User: The target is the divalent ion tolerance protein CutA1: MVLPEFAVVFCTAPAGEAEALARALVDARLAACVNVVDVHSCFRWKGTVENEAERLLVAKTQHRLLEPLIERIRELHSYETPEIIALPIVGGYAPYLDWVREETA
The starting binder is a nanobody: QLQLVETGGGLVKPGGSLRLSCVVSGFNLTDYVMAWVRQAPGKELEWVSSILVRKNLSYYEDSVKGRFTISTDNAKNTLYLQMSSLKPEDTAVYYCARREIDYPHFDYWGQGTQVTVSS

The predicted pose of the binder on its target:
Amino acid sequence: MVLPEFAVVFCTAPAGEAEALARALVDARLAACVNVVDVHSCFRWKGTVENEAERLLVAKTQHRLLEPLIERIRELHSYETPEIIALPIVGGYAPYLDWVREETA
Amino acid sequence: QLQLVETGGGLVKPGGSLRLSCVVSGFNLTDYVMAWVRQAPGKELEWVSSILVRKNLSYYEDSVKGRFTISTDNAKNTLYLQMSSLKPEDTAVYYCARREIDYPHFDYWGQGTQVTVSS
């Protein structure tokens, strides 16, 4: 089985910090593009189900960069246990994916 | 009783320096992320800097990197913001705020201290 060349990475962060994190990842060429999306999260916190606004980062990158990307997020994220989840991109519009490769070279 | 009290604001000329202080009571700041958040006239709240106190790890908004330094004196339960090379666009009310580690929102805020950078 051949691993997909590209990946999308989800990460959540507080407002303000999310934007700074997104810029840092693109500046480092660890992601070609990072969308920052307002989200409403539902989660259990200390026994209570919470509903809170936060930011979702959607990063487009190459699979080979996942380890350095995760490490860089961990360095810059003010959480001790941040949400960082990667999904394979199984296909897409070829010129866009070519651009992702070029901007993460 | 839980309190955050900011002091150290004032009027300063461009290029000047100020040190803001936030004395906390009712909790140990080493258990939290502490932050400075500012609000310029007519603008929304803008996150400035955070510190994960127990690891002494600091984070900054891009426009203040290299000019502002967040720090703590854990024995005095006090958070600081050392501001240098101040610009007119730094004019704002500066708030001290607390959040739990790994939680997205600040749960307690101070009353704020005014910083004015003007000729």
Where do they meet?

Advisor: The nanobody's CDR2 lies along target residues Leu76 to Glu80. CDR3 covers the target's aromatic Phe43, Trp45 and Tyr79 and nearby glutamates, while the framework reaches target Glu17 and Arg23. Numbering is sequential along each chain, not an antibody scheme. All structures and binding effects here are computed, not measured.

User: The first round is p.Leu52Asn in CDR2, where leucine only grazes target Ser78 and Glu80. What happens?

Advisor: Predicted binding is improved, making this the current lead. Asn52 hydrogen-bonds to the backbone of target Ser78, so a small amide probably suits this polar loop better. Binder Lys55 also gains backbone bonds, although binder Ser50 loses its bond to target Glu17.

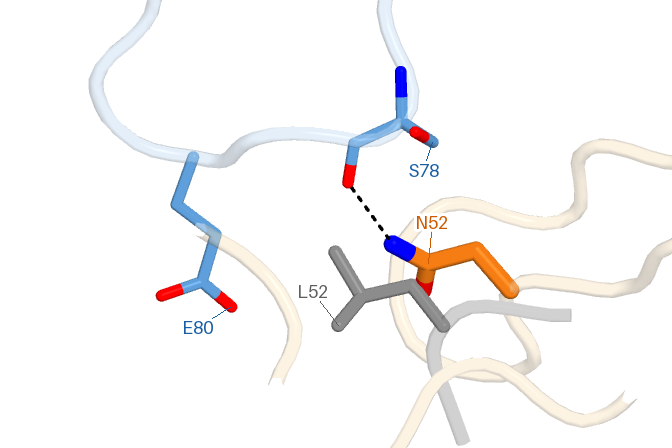
The p.Leu52Asn change, old side chain gray and new orange, with target Ser78 and Glu80 in blue. The close-ups each come from a single predicted structure, whose polar contacts are dashed; the text counts only contacts that most of the models share.

User: What about p.Ile101Met with p.Asp102His in CDR3? Isoleucine rests on target Tyr79 and Glu80; aspartate contacts target Trp45 and Tyr79 and bonds to the Glu80 and Thr81 backbone.

Advisor: Predicted binding is much weaker. His102 keeps those backbone bonds, but Met101 hardly reaches the target, and binder Glu100 loses its hydrogen bond to target Trp45. Looser packing or the lost charge could be responsible.

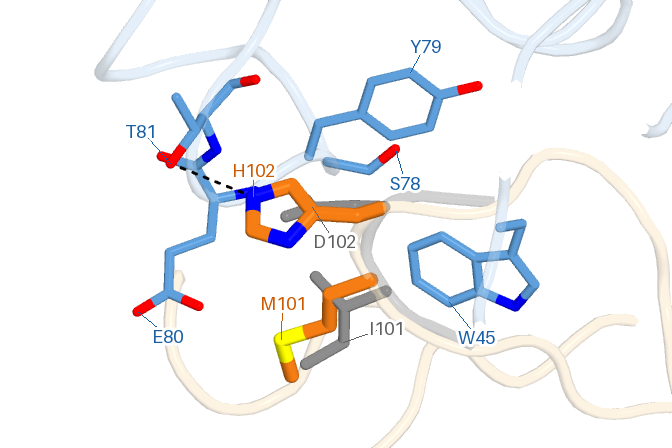
Changes p.Ile101Met and p.Asp102His beside target Trp45, Tyr79, Glu80 and Thr81.

User: And p.Lys55Ser with p.Pro104Gln? The CDR2 lysine bonds to the backbone of target Arg74, His77 and Tyr79; the CDR3 proline sits against target Phe43, Glu52 and Glu54.

Advisor: The pair underperforms badly in silico. Ser55 has no lasting contact, while Gln104 shifts toward target Pro14 and bonds to target Ala15, Ala53 and Tyr79. Those bonds apparently cannot make up for losing lysine's reach, proline's rigidity, or both.

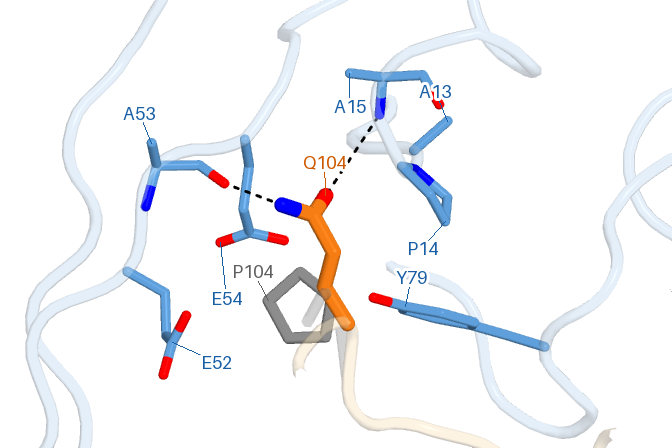
The p.Pro104Gln change among target Pro14, Ala15, Ala53, Glu54 and Tyr79.

User: What does p.Ile101Gln do, replacing the isoleucine against target Tyr79 and Glu80?

Advisor: It reduces predicted binding. Gln101 retains only the Glu80 contact, and binder Arg54 loses its salt bridge to that target residue. A polar amide is probably a poorer partner for the tyrosine ring.

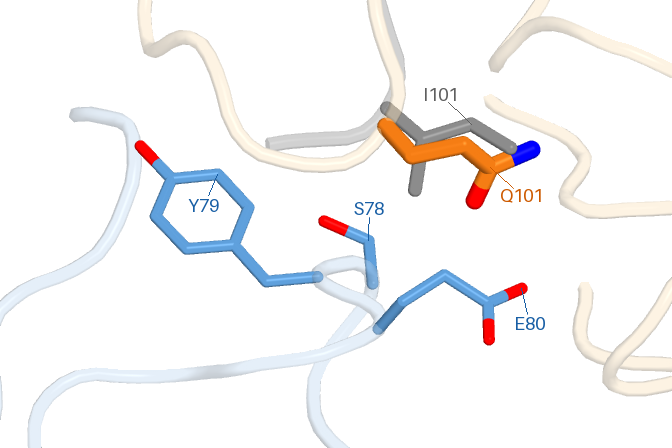
The p.Ile101Gln change with target Ser78, Tyr79 and Glu80.

User: In CDR3, His105 touches target Glu52 and Ala53, bonding to the latter's backbone. How does p.His105Lys fare?

Advisor: It is expected to be a stronger binder, and Lys105 joins Asn52 in the current lead. Lysine touches only target Glu52, while binder Tyr103 gains packing against target Glu50. Positive charge plausibly suits this acidic strand, though no salt bridge appears.

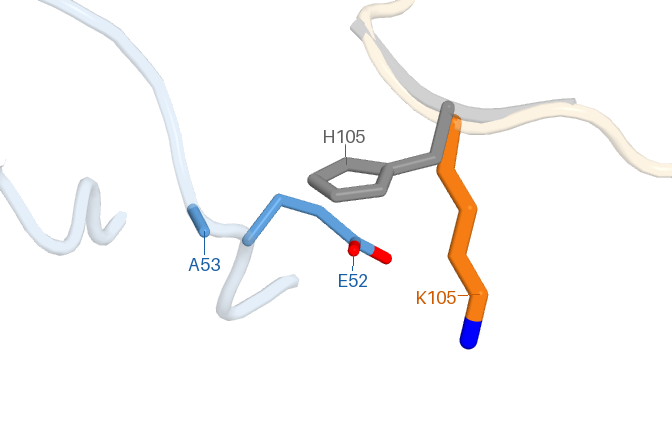
The p.His105Lys change with target Glu52 and Ala53.

User: Next comes p.Asn28Thr with p.Ile101Leu. The CDR1 asparagine has no regular partner; the isoleucine meets target Tyr79 and Glu80.

Advisor: Predicted binding is weaker. Thr28 also stays off the target, and Leu101 only skims Ser78 to Glu80 of the target loop. Leucine's different branching is the likelier cause, but the changes are not separated.

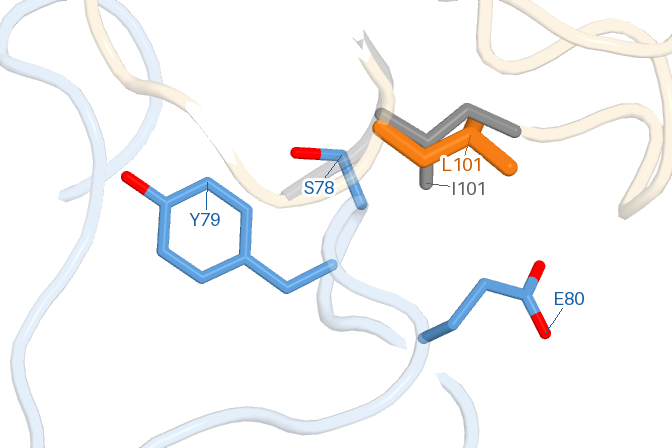
The p.Ile101Leu change near target Ser78, Tyr79 and Glu80.

User: What of p.Leu57Asn with p.Lys105Tyr? The CDR2 leucine leans on target Leu76, and the lysine on target Glu52.

Advisor: This variant is far less likely to bind, by the model. Asn57 bonds to the backbone of target Glu75, and Tyr105 to that of target Ala53, but binder Tyr59 loses its backbone bonds. Giving up a hydrophobic contact, a positive charge, or both may outweigh the gains.

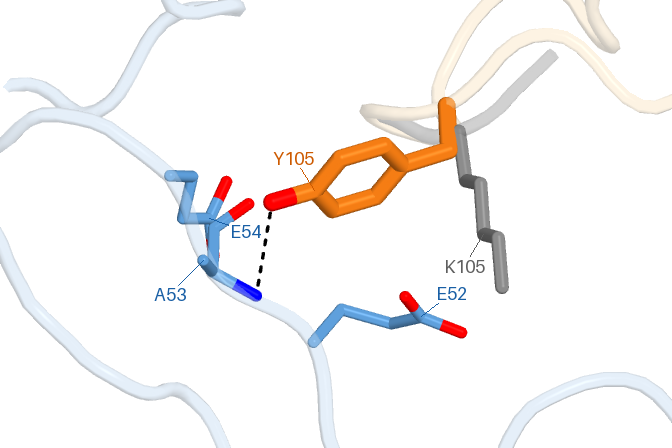
The p.Lys105Tyr change beside target Glu52, Ala53 and Glu54.

User: Arg99 in CDR3 forms a salt bridge with target Glu17 and a hydrogen bond with target Ser78. What follows from p.Arg99Lys?

Advisor: Predicted binding is reduced. Lys99 makes neither interaction and just brushes target Ser78 and Tyr79. Charge alone seems insufficient; arginine's longer, forked side chain can span both partners.

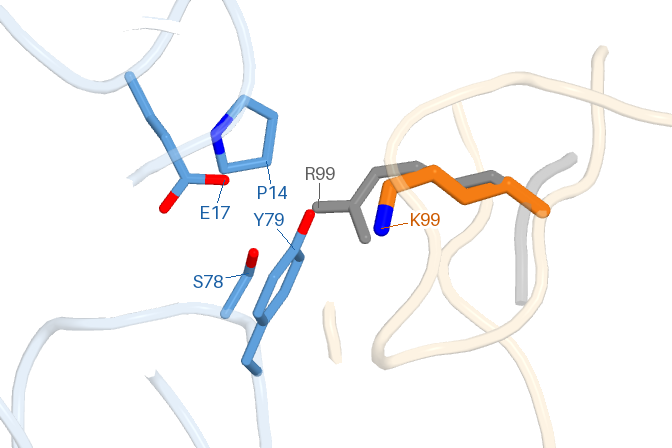
The p.Arg99Lys change with target Pro14, Glu17, Ser78 and Tyr79.

User: How about p.Tyr59Leu with p.Tyr103His? In CDR2, Tyr59 touches target Glu17 and Ser78 and bonds to the Leu76 and Ser78 backbone. In CDR3, Tyr103 lies against target Phe43 and Trp45 and bonds to target Glu50 and Glu52.

Advisor: Predicted binding is much stronger, and both enter the current lead. Leu59 keeps the packing without the backbone bonds; His103 keeps the aromatic contacts and the Glu50 bond. Binder Trp47 now settles against target Glu17 and Ala20, and binder Ser50 regains its Glu17 bond. Smaller side chains may allow closer seating, though this round cannot say which matters.

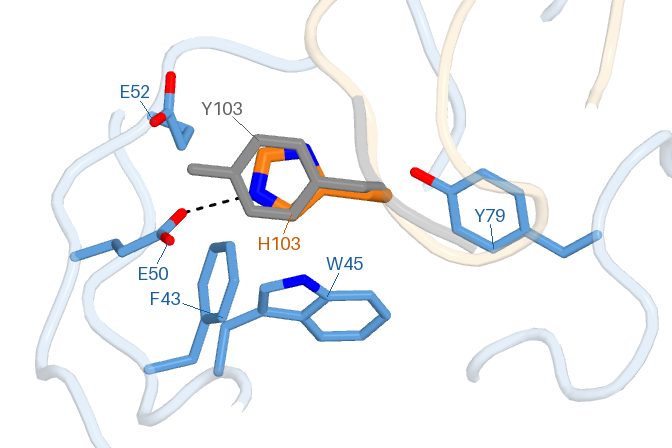
The p.Tyr103His change among target Phe43, Trp45, Glu50 and Glu52.

User: And p.Ile101Gly, at the contact with target Tyr79 and Glu80?

Advisor: It underperforms the current lead in silico. Gly101 scarcely meets the loop, and the salt bridge from binder Arg54 to target Glu80 disappears. Removing the side chain probably costs packing and loosens CDR3.

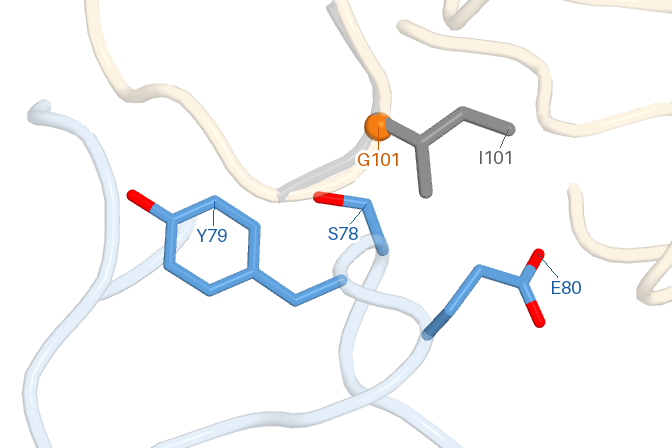
The p.Ile101Gly change with target Ser78, Tyr79 and Glu80.

User: Ser50 in CDR2 hydrogen-bonds to target Glu17. What does p.Ser50Arg give?

Advisor: The variant is expected to be a weaker binder. Arg50 forms a salt bridge with target Glu17 and bonds to the backbone of target Ala15. However, binder Trp47 comes off target Glu17 and Ala20, and binder Leu59 off target Ser78, suggesting that arginine crowds its neighbours.

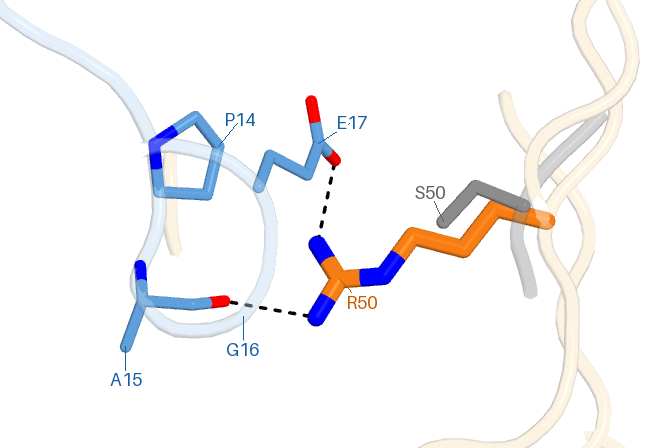
The p.Ser50Arg change beside target Ala15, Gly16 and Glu17.

User: What about p.His103Tyr alone? The histidine touches target Phe43, Trp45 and Glu52 and bonds to target Glu50.

Advisor: Predicted binding is essentially unchanged, so His103 stays. Tyrosine adds a bond to target Glu52 without evident benefit. Either ring seems to serve, which points to binder Leu59 as the main source of the earlier paired gain.

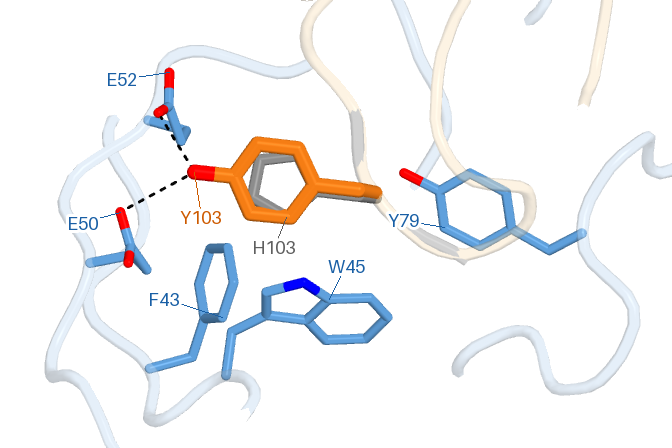
The p.His103Tyr change among target Phe43, Trp45, Glu50 and Glu52.

User: In the current lead, Arg99 engages target Glu17, Ser78 and Tyr79. How does p.Arg99Trp compare?

Advisor: Predicted binding is sharply reduced. Trp99 makes only glancing contact with target Pro14 and Glu17, and binder Ile101 loses target Tyr79. A bulky neutral ring cannot supply the salt bridge and may disturb nearby packing.

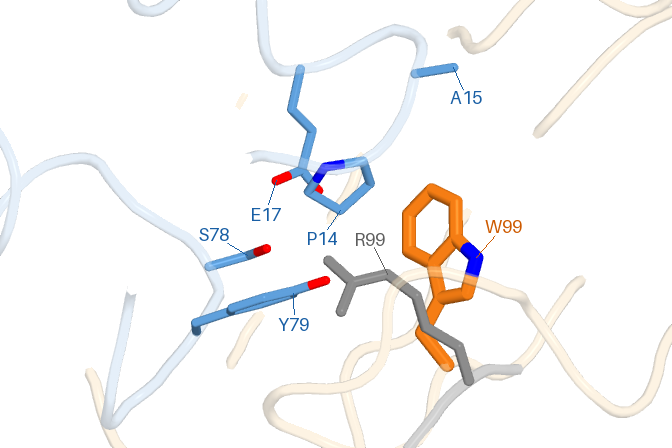
The p.Arg99Trp change with target Pro14, Glu17, Ser78 and Tyr79.

User: And p.Arg54Lys in CDR2, where arginine forms a salt bridge with target Glu80?

Advisor: It performs about the same in silico, and Arg54 is retained. Lys54 has no persistent target contact, so that bridge appears to contribute little, perhaps because water competes for the charges.

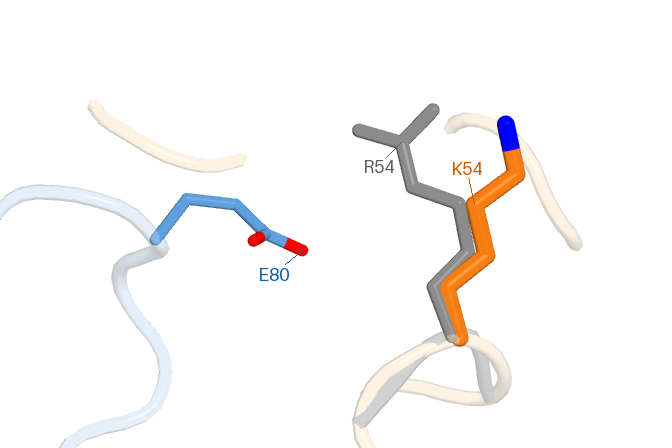
The p.Arg54Lys change with target Glu80.

User: What does p.Lys55Ser do by itself? Lysine bonds to the backbone of target Arg74, His77 and Tyr79, touches target Glu80, and sits near Arg74's like charge.

Advisor: The design is less likely to bind, by the model. Ser55 loses all steady contact, suggesting that lysine's bonds to carbonyls around the helix end outweigh any repulsion. The larger drop alongside p.Pro104Gln hints that replacing proline also costs something, although that round uses an earlier lead.

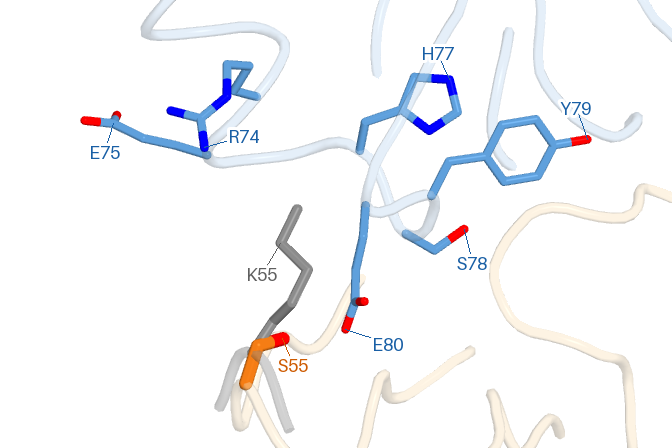
The p.Lys55Ser change near target Arg74, His77, Tyr79 and Glu80.

User: How does p.Ile101Val fare at the contact with target Tyr79 and Glu80?

Advisor: Predicted binding is about level, and the current lead keeps isoleucine. Val101 preserves both contacts. Valine and isoleucine both branch at the beta carbon, unlike methionine, glutamine, leucine and glycine, so that shape is probably what fits.

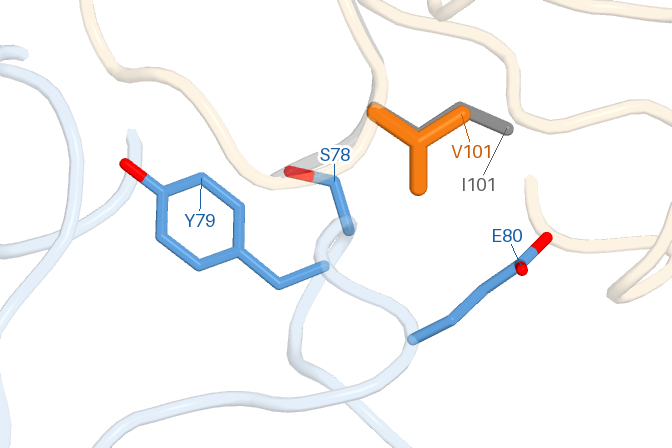
The p.Ile101Val change with target Ser78, Tyr79 and Glu80.

User: And p.Leu59Arg, where leucine lies against target Glu17 and Ser78?

Advisor: Predicted binding is weaker. Arg59 trades those contacts for packing and a backbone bond at target Leu76. Tyrosine also bonds there, so compact nonpolar packing seems more valuable here than hydrogen bonding.

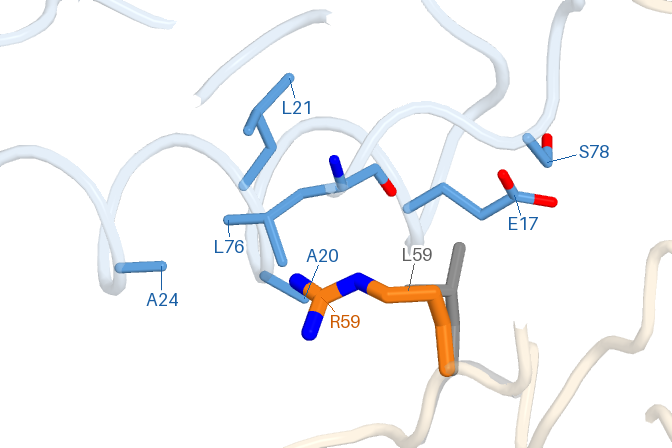
The p.Leu59Arg change among target Glu17, Ala20, Leu76 and Ser78.

User: Which design comes out best overall?

Advisor: The current lead, carrying p.Leu52Asn, p.Tyr59Leu, p.Tyr103His and p.His105Lys. It is expected to be a much stronger binder than the start, and its interface is modelled with confidence.
Its sequence is: QLQLVETGGGLVKPGGSLRLSCVVSGFNLTDYVMAWVRQAPGKELEWVSSINVRKNLSLYEDSVKGRFTISTDNAKNTLYLQMSSLKPEDTAVYYCARREIDHPKFDYWGQGTQVTVSS

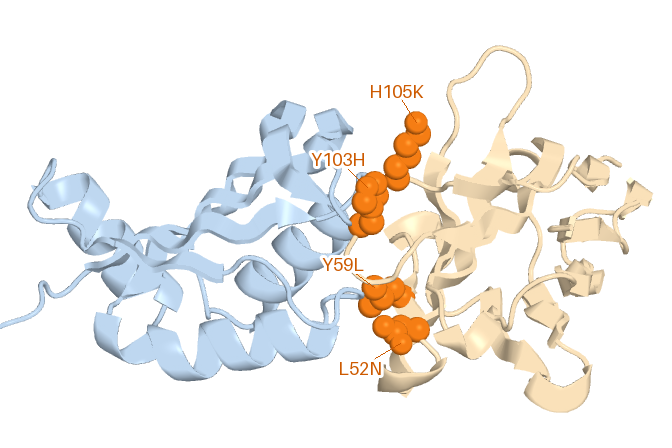
The whole final complex, target pale blue and binder pale orange, with side chains that differ from the start as orange spheres.

User: What does this target want from a binder?

Advisor: In CDR2, the predictions favor Asn52 and Lys55 for bonding to the target backbone between Arg74 and Tyr79. They also favor a compact hydrophobic Leu59 and a small Ser50, which seem to leave room for framework Trp47 against target Glu17.

In CDR3, they favor Arg99 spanning target Glu17 and Ser78, isoleucine or valine at 101, and Lys105 near target Glu52. Histidine and tyrosine serve about equally at 103, against target Phe43 and Trp45. Binder Asp102 and Pro104 look worth keeping, though they are changed only in pairs.

The predictions argue against arginine at binder positions 50 or 59, shortening Lys55, replacing Arg99 even with lysine, and losing beta branching at 101. An added hydrogen bond or salt bridge appears to be a poor trade when it displaces existing packing.